# Fitting a minibinder to an HMA domain-containing protein

The surface our binder covers spans a target helix carrying acidic side chains, neighbouring strands with an aromatic ring among basic residues, and nearby loops. The target is an HMA domain-containing protein from Bacteroidota, and the 70-residue minibinder meets it with helices 1 and 4. Nothing here is measured: every structure and outcome is a computed prediction.

Target sequence: MKRAKLLIVFLLVTIAFSSNAQSKKLVKESFKVWGKCDMCQERIEDFSYEIEGVKFCRWNISTKIFNVKYDPKKTSTEKIQKAIASIGHDTELYSAKEEDYNNLHFCCKYERKK

Starting binder: DFSLKRLFMYLVRELYKNPKNGNPKKIEEYIAELEKYDLPEDIKEMLKTVKGFSEEELDKFVDAFAEYLD

A model of the two together, with the target as the first chain:
Amino acid sequence: MKRAKLLIVFLLVTIAFSSNAQSKKLVKESFKVWGKCDMCQERIEDFSYEIEGVKFCRWNISTKIFNVKYDPKKTSTEKIQKAIASIGHDTELYSAKEEDYNNLHFCCKYERKK
Amino acid sequence: DFSLKRLFMYLVRELYKNPKNGNPKKIEEYIAELEKYDLPEDIKEMLKTVKGFSEEELDKFVDAFAEYLD
Repeated sequence: MKRAKLLIVFLLVTIAFSSNAQSKKLVKESFKVWGKCDMCQERIEDFSYEIEGVKFCRWNISTKIFNVKYDPKKTSTEKIQKAIASIGHDTELYSAKEEDYNNLHFCCKYERKK
Repeated sequence: DFSLKRLFMYLVRELYKNPKNGNPKKIEEYIAELEKYDLPEDIKEMLKTVKGFSEEELDKFVDAFAEYLD
């Protein structure tokens, strides 16, 4: 009887702990995204917030730093950076394809990553 | 909801500009549109004063709103 009570208490504690471990917590990340102007800011931000799992993003025109808050169960920094590169903007992890860069509007033609 | 998420992003994009660079008319319009939604009470309270938020306060608002969005 004492062992059964101890097992019940232990099980209840583990259930509560598991529920806490599954709490939804956003990951906050920063990385450079290449771009040039206000039009680039809107392009990068409007595209990025539509990425599944991205809840917030902001691209700083002056520093080129992209700040993002995302659900790590749905996406990752690698997926986000690859997606941004797919619309023509170099990132720390991925360079845009030449075709995608060349298709950018003239005022968005930033100096590419080396 | 894409409309709510887009309004949130548009509002905070203006607010993160310093007070001189943000467009106060757009900010008022985005707040008015957001207030039409059935938002949590804590977010509704923040919206009443969000125009005067410091960057630190704005970061807290962003965290609360981003957490609310599914």

Each step changes binder residues in the current lead, which at first is the starting design.

## Step 1

Q: Would a variant with F to W at position 2 and V to Y at position 12 outcompete the current lead?

A: No, it is predicted to lose. Position 2, in a loop, makes no steady contact either way. On helix 1, V12 rests on target F56, while Y12 also reaches R58. The binder loses its Y16 contact with F56 and its E55 salt bridge to R58, so the larger ring may be displacing its neighbours.

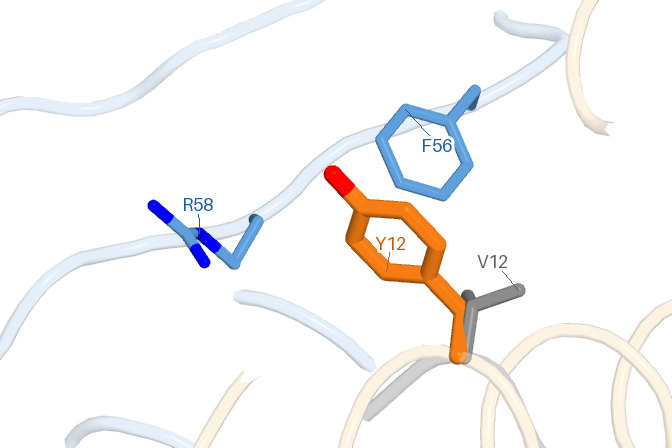
V to Y at position 12 beside target F56 and R58, with the old side chain gray, the new one orange and target residues blue. In every panel, a dashed line is a polar contact in that particular model; some don't hold up in repeat predictions, and the text doesn't count them.

## Step 2

Q: Do F to E at position 2 and V to L at position 62 leave binding intact?

A: No, predicted binding suffers badly. V62, on helix 4, sits against target F56 and K69, while F2 has no steady partner. The variant cannot be placed reliably, so a poor fit for leucine is only a suspicion.

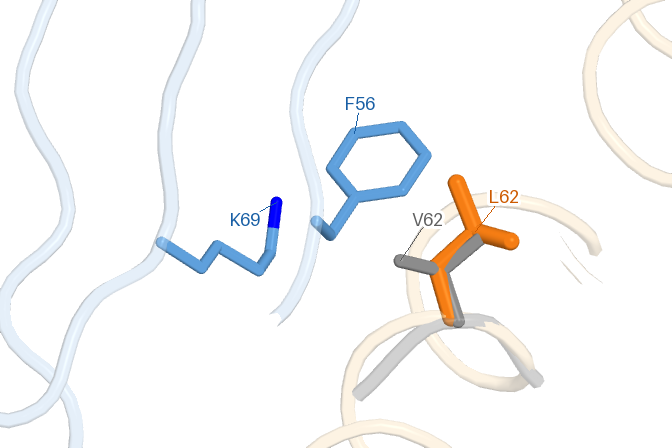
V to L at position 62 near target F56 and K69, with the variant laid onto the earlier pose.

## Step 3

Q: Is binding lower or higher after F to L at position 8, E to N at 67 and D to E at 70?

A: Lower, by prediction. F8 lies against target F56, but L8 only grazes it, and binder Y16 loses that ring too. Position 67 stays marginal. D70 brushes target K24 and K55, whereas the longer E70 brings its negative charge near target D71, a likely repulsion.

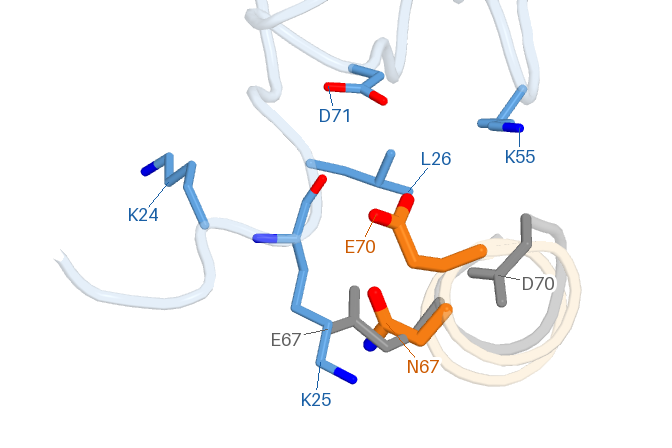
D to E at position 70 and E to N at 67 near target K24, K25, L26, K55 and D71, with the old binder laid onto the new pose.

## Step 4

Q: Should we expect V to T at position 12 and N to Q at 21 to preserve binding or alter it?

A: Alter it, for the better in the model. T12 rests on target F56 as V12 does, with a similar shape but an added hydroxyl. Loop position 21 has no steady contact either way. The contacts do not explain the gain, but both changes enter the current lead.

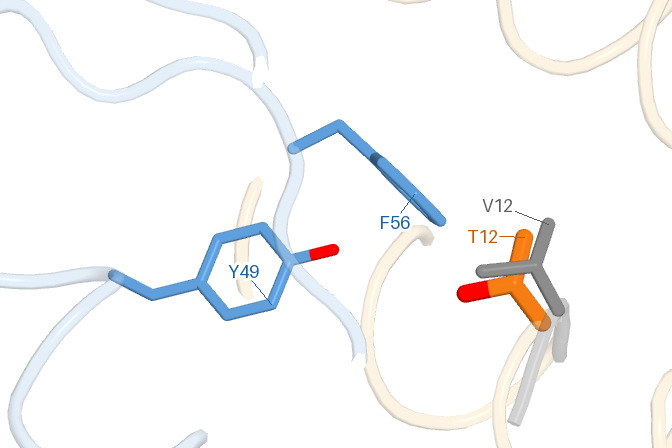
V to T at position 12 beside target Y49 and F56.

## Step 5

Q: With M to K at position 9 and N to D at 23, is the binder a weaker or stronger partner?

A: Stronger, the prediction says, and both changes carry forward. On helix 1, M9 lies against target D46 and Y49. K9 keeps the Y49 contact and forms a salt bridge with D46, plausibly suiting this acidic helix, although binder R6 loses its bridge to E50. Loop position 23 still has no steady partner.

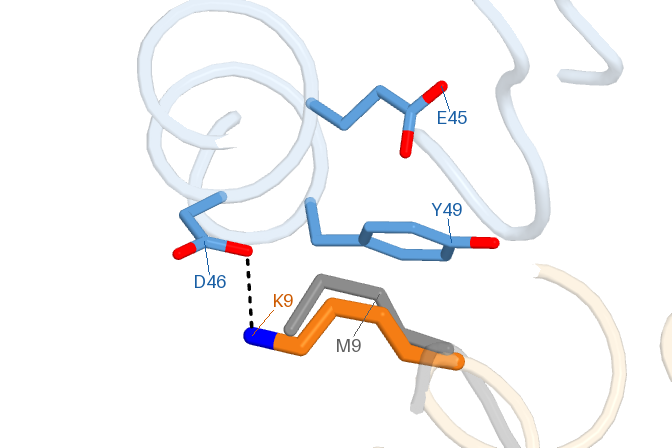
M to K at position 9 beside target E45, D46 and Y49.

## Step 6

Q: Would N to P at position 18, K to A at 26 and K to Q at 36 beat the current lead?

A: No, the variant is predicted to lose heavily. None of the original residues, in a loop and helix 2, steadily touches the target, yet no dependable pose emerges. Contacts offer no explanation; perhaps the binder's own fold is disturbed.

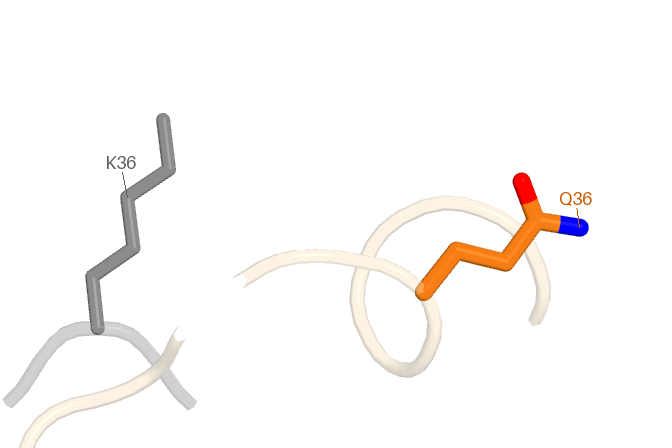
K to Q at position 36, with the variant laid onto the earlier pose and no target residue close enough to draw.

## Step 7

Q: Does binding survive F to L at position 8 and A to M at 66 intact?

A: No, modelled binding falls sharply. On helix 4, M66 presses on target K55, which A66 only skims, but L8 leaves F56 and the binder shifts. Its Y16 also loses F56, D70 trades K55 for K24, and K5 loses a hydrogen bond to the Y49 backbone.

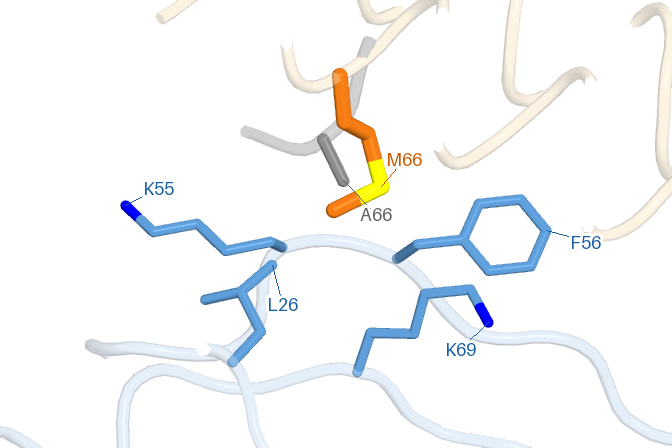
A to M at position 66 near target L26, K55, F56 and K69.

## Step 8

Q: Is binding lower or higher after T to I at position 12 and Y to N at 16?

A: Much lower, as computed. Both original helix 1 residues touch target F56, and neither replacement does, though N16 stays against R58 and hydrogen-bonds to it. The binder shifts, its D59 gaining a salt bridge to K28 and its K5 losing the Y49 backbone bond. New polar contacts seem a poor trade for covering F56.

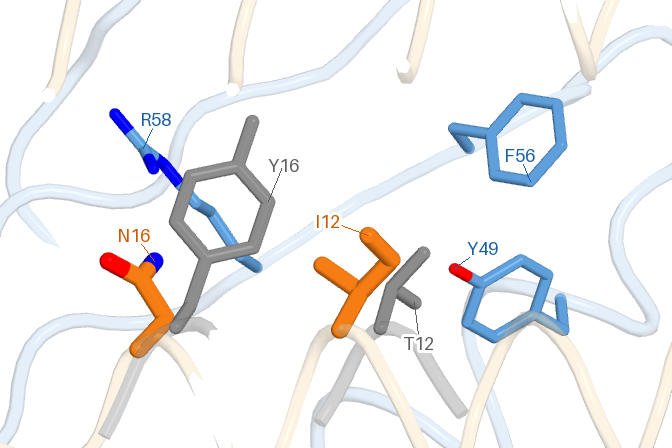
Y to N at position 16 and T to I at 12 near target Y49, F56 and R58.

## Step 9

Q: Should we expect Y to L at position 16 and E to R at 67 to maintain binding or alter it?

A: Alter it, and the prediction is far worse. L16 keeps the tyrosine's contacts with target F56 and R58 and adds a backbone hydrogen bond to R58. R67 loses the glutamate's faint touch on S23 and L26. Binder D59 gains bridges to K28 and K69, while E55 loses R58. These exchanges do not readily explain so large a drop.

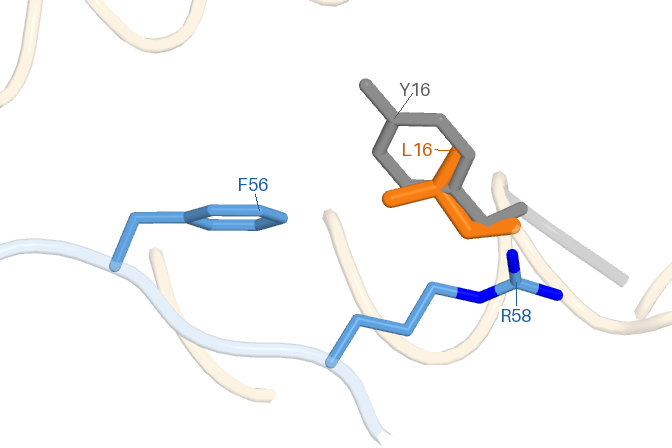
Y to L at position 16 beside target F56 and R58.

## Step 10

Q: Do V to I at position 62 and D to Q at 63 make a weaker or stronger partner?

A: A far weaker one is predicted, with no trustworthy pose. V62 touches target F56 and K69, and D63 forms salt bridges with K28 and K69. Neutral glutamine cannot supply that charge pairing, and isoleucine may crowd the site.

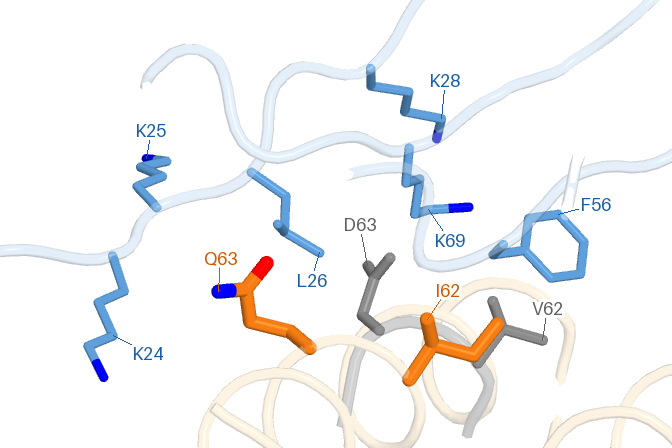
D to Q at position 63 and V to I at 62 near target K24, K25, L26, K28, F56 and K69.

## Step 11

Q: Would F to L at position 8 with E to Q at 55 outcompete the current lead?

A: No, we would expect it to lose. L8 keeps contact with target F56 this time, but binder Y16 again loses it. On helix 4, the salt bridge from E55 to target R58 fades to a glancing touch with Q55, as removing the charge would suggest.

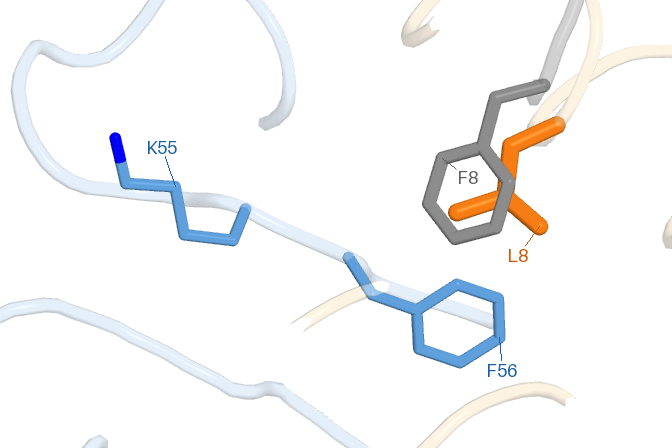
F to L at position 8 beside target K55 and F56.

## Step 12

Q: Do K to L at position 5 and E to A at 67 leave binding intact?

A: No, they impair predicted binding. On helix 1, K5 hydrogen-bonds to the backbone of target Y49 and V54. Leucine has no side-chain donor and simply leans on Y49. A67 gives up only light contacts with S23 and L26, so the lost bonds are the likelier cause.

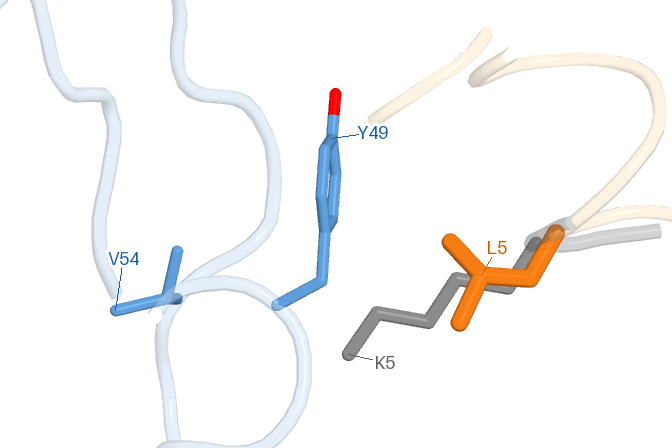
K to L at position 5 beside target Y49 and V54.

## Step 13

Q: Is binding lower or higher after R to Y at position 13, Y to Q at 16 and E to D at 67?

A: Far lower in the model, which finds no convincing placement. On helix 1, R13 lies against target E42 and bridges to E45 and D46, while Y16 covers F56 and R58. E67 is peripheral. Losing a positive charge and that ring together probably weakens two anchors.

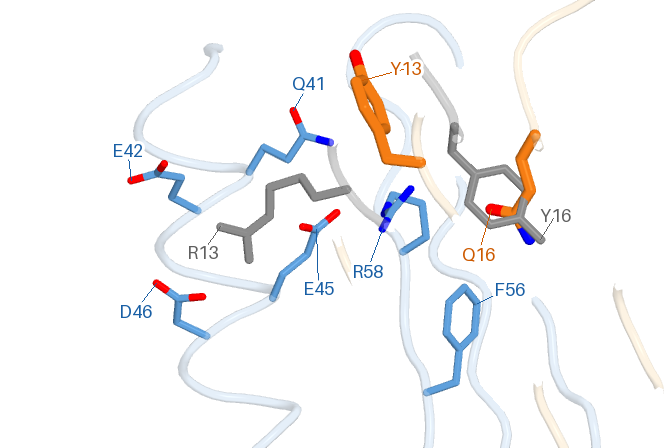
R to Y at position 13 and Y to Q at 16 near target Q41, E42, E45, D46, F56 and R58.

## Step 14

Q: Should we expect F to L at position 8 and K to Y at 9 to preserve binding or alter it?

A: Alter it, with a large predicted loss. Y9 touches target E45, D46 and Y49, but swaps the lysine's salt bridge to D46 for a hydrogen bond. L8 still meets F56, while binder Y16 loses F56 and D70 loses its packing against K55. Either change could be responsible.

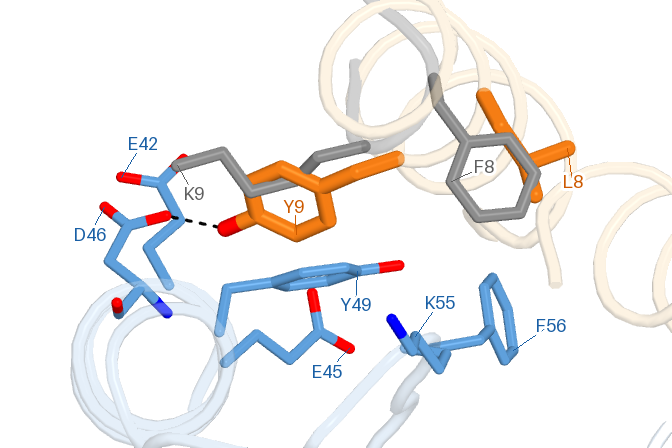
K to Y at position 9 and F to L at 8 near target E42, E45, D46, Y49, K55 and F56.

## Step 15

Q: With V to P at position 62 and A to D at 64, is the binder a weaker or stronger partner?

A: Much weaker, by prediction. P62 keeps target F56 but loses K69, and position 64 has no steady contact either way. The binder shifts: D59 gains a backbone hydrogen bond to K69, but D63 loses its bridge to K28 and D70 slips off K55. Proline may distort helix 4.

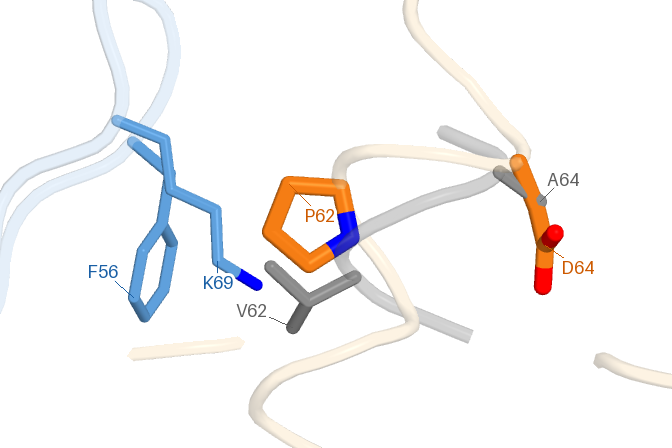
V to P at position 62 and A to D at 64 near target F56 and K69.

## Step 16

Q: Would F to M at position 2, A to I at 64 and D to Q at 70 outcompete the current lead?

A: Yes, the model says so, and all three carry forward. Positions 2 and 64 still make no steady contact. In the current lead, D70 bridges to target K55 but sits near the like charge of D71. Neutral Q70 instead hydrogen-bonds to the K24 backbone and rests on L26, and binder E67 gains a bond to the L26 backbone. Less repulsion and a better grip on this loop may explain the gain.

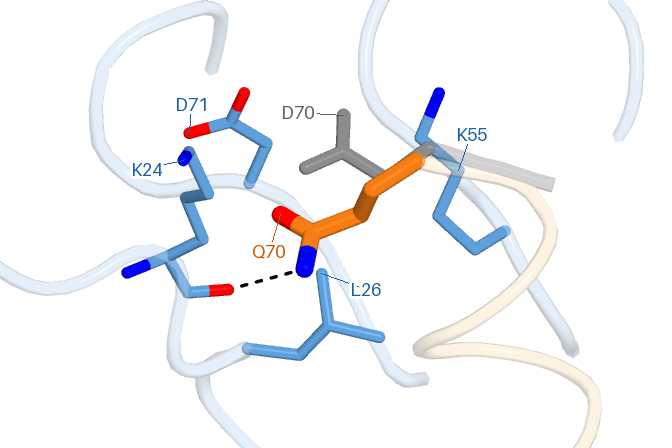
D to Q at position 70 near target K24, L26, K55 and D71.

## Step 17

Q: Do E to Q at position 55, D to I at 63 and E to S at 67 leave binding intact?

A: No, predicted binding drops steeply, and the pose becomes uncertain. Helix 4 gives up three acids: E55 pairs with target R58, D63 with K28 and K69, and E67 holds L26 by packing and a backbone bond. Their combined loss probably leaves this basic surface poorly matched.

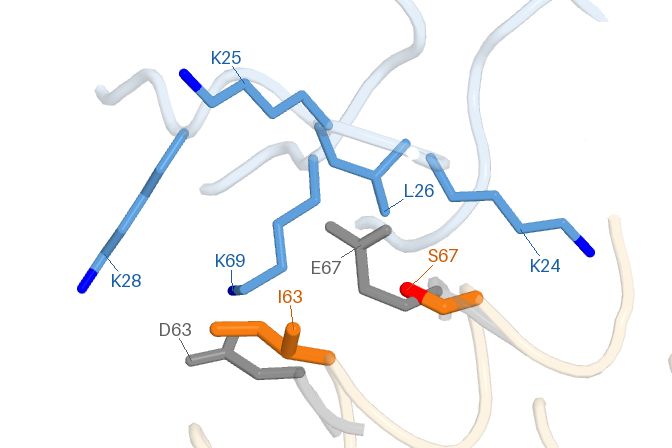
E to S at position 67 and D to I at 63 near target K24, K25, L26, K28 and K69.

## What this target wants

The best design comes from step 16 and retains the changes from steps 4 and 5. It is predicted to bind far better than the start, with a confidently modelled interface.

Final binder: DMSLKRLFKYLTRELYKNPKQGDPKKIEEYIAELEKYDLPEDIKEMLKTVKGFSEEELDKFVDIFAEYLQ

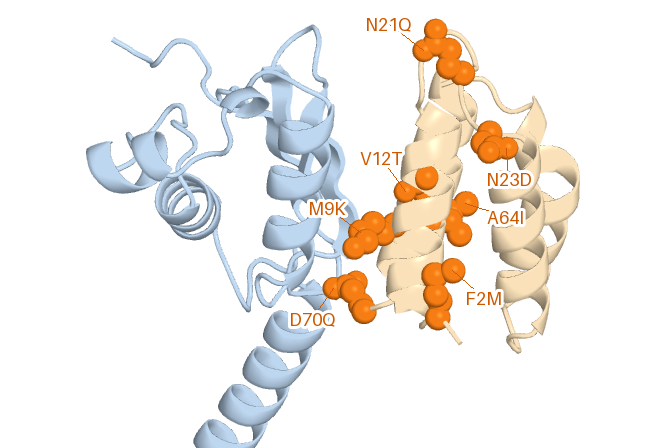
The final complex, with the target pale blue, the binder pale orange and side chains that differ from the start as orange spheres.

Every step combines changes, so single-position preferences remain inferences. The predictions favor surrounding target F56 with aromatic binder residues F8 and Y16 and compact T12 and V62. They favor positive K9 and R13 against the acidic helix, and K5 as a donor to the Y49 and V54 backbone. On helix 4, they favor negative E55 facing target R58 and D63 facing K28 and K69. Binder E67 and neutral, polar Q70 hold the target loop at L26 and K24.

The predictions argue against leucine at binder position 8, larger side chains at 12 or 62, proline at 62, and replacing Y16. They also disfavor removing the paired charges or placing an acid near target D71.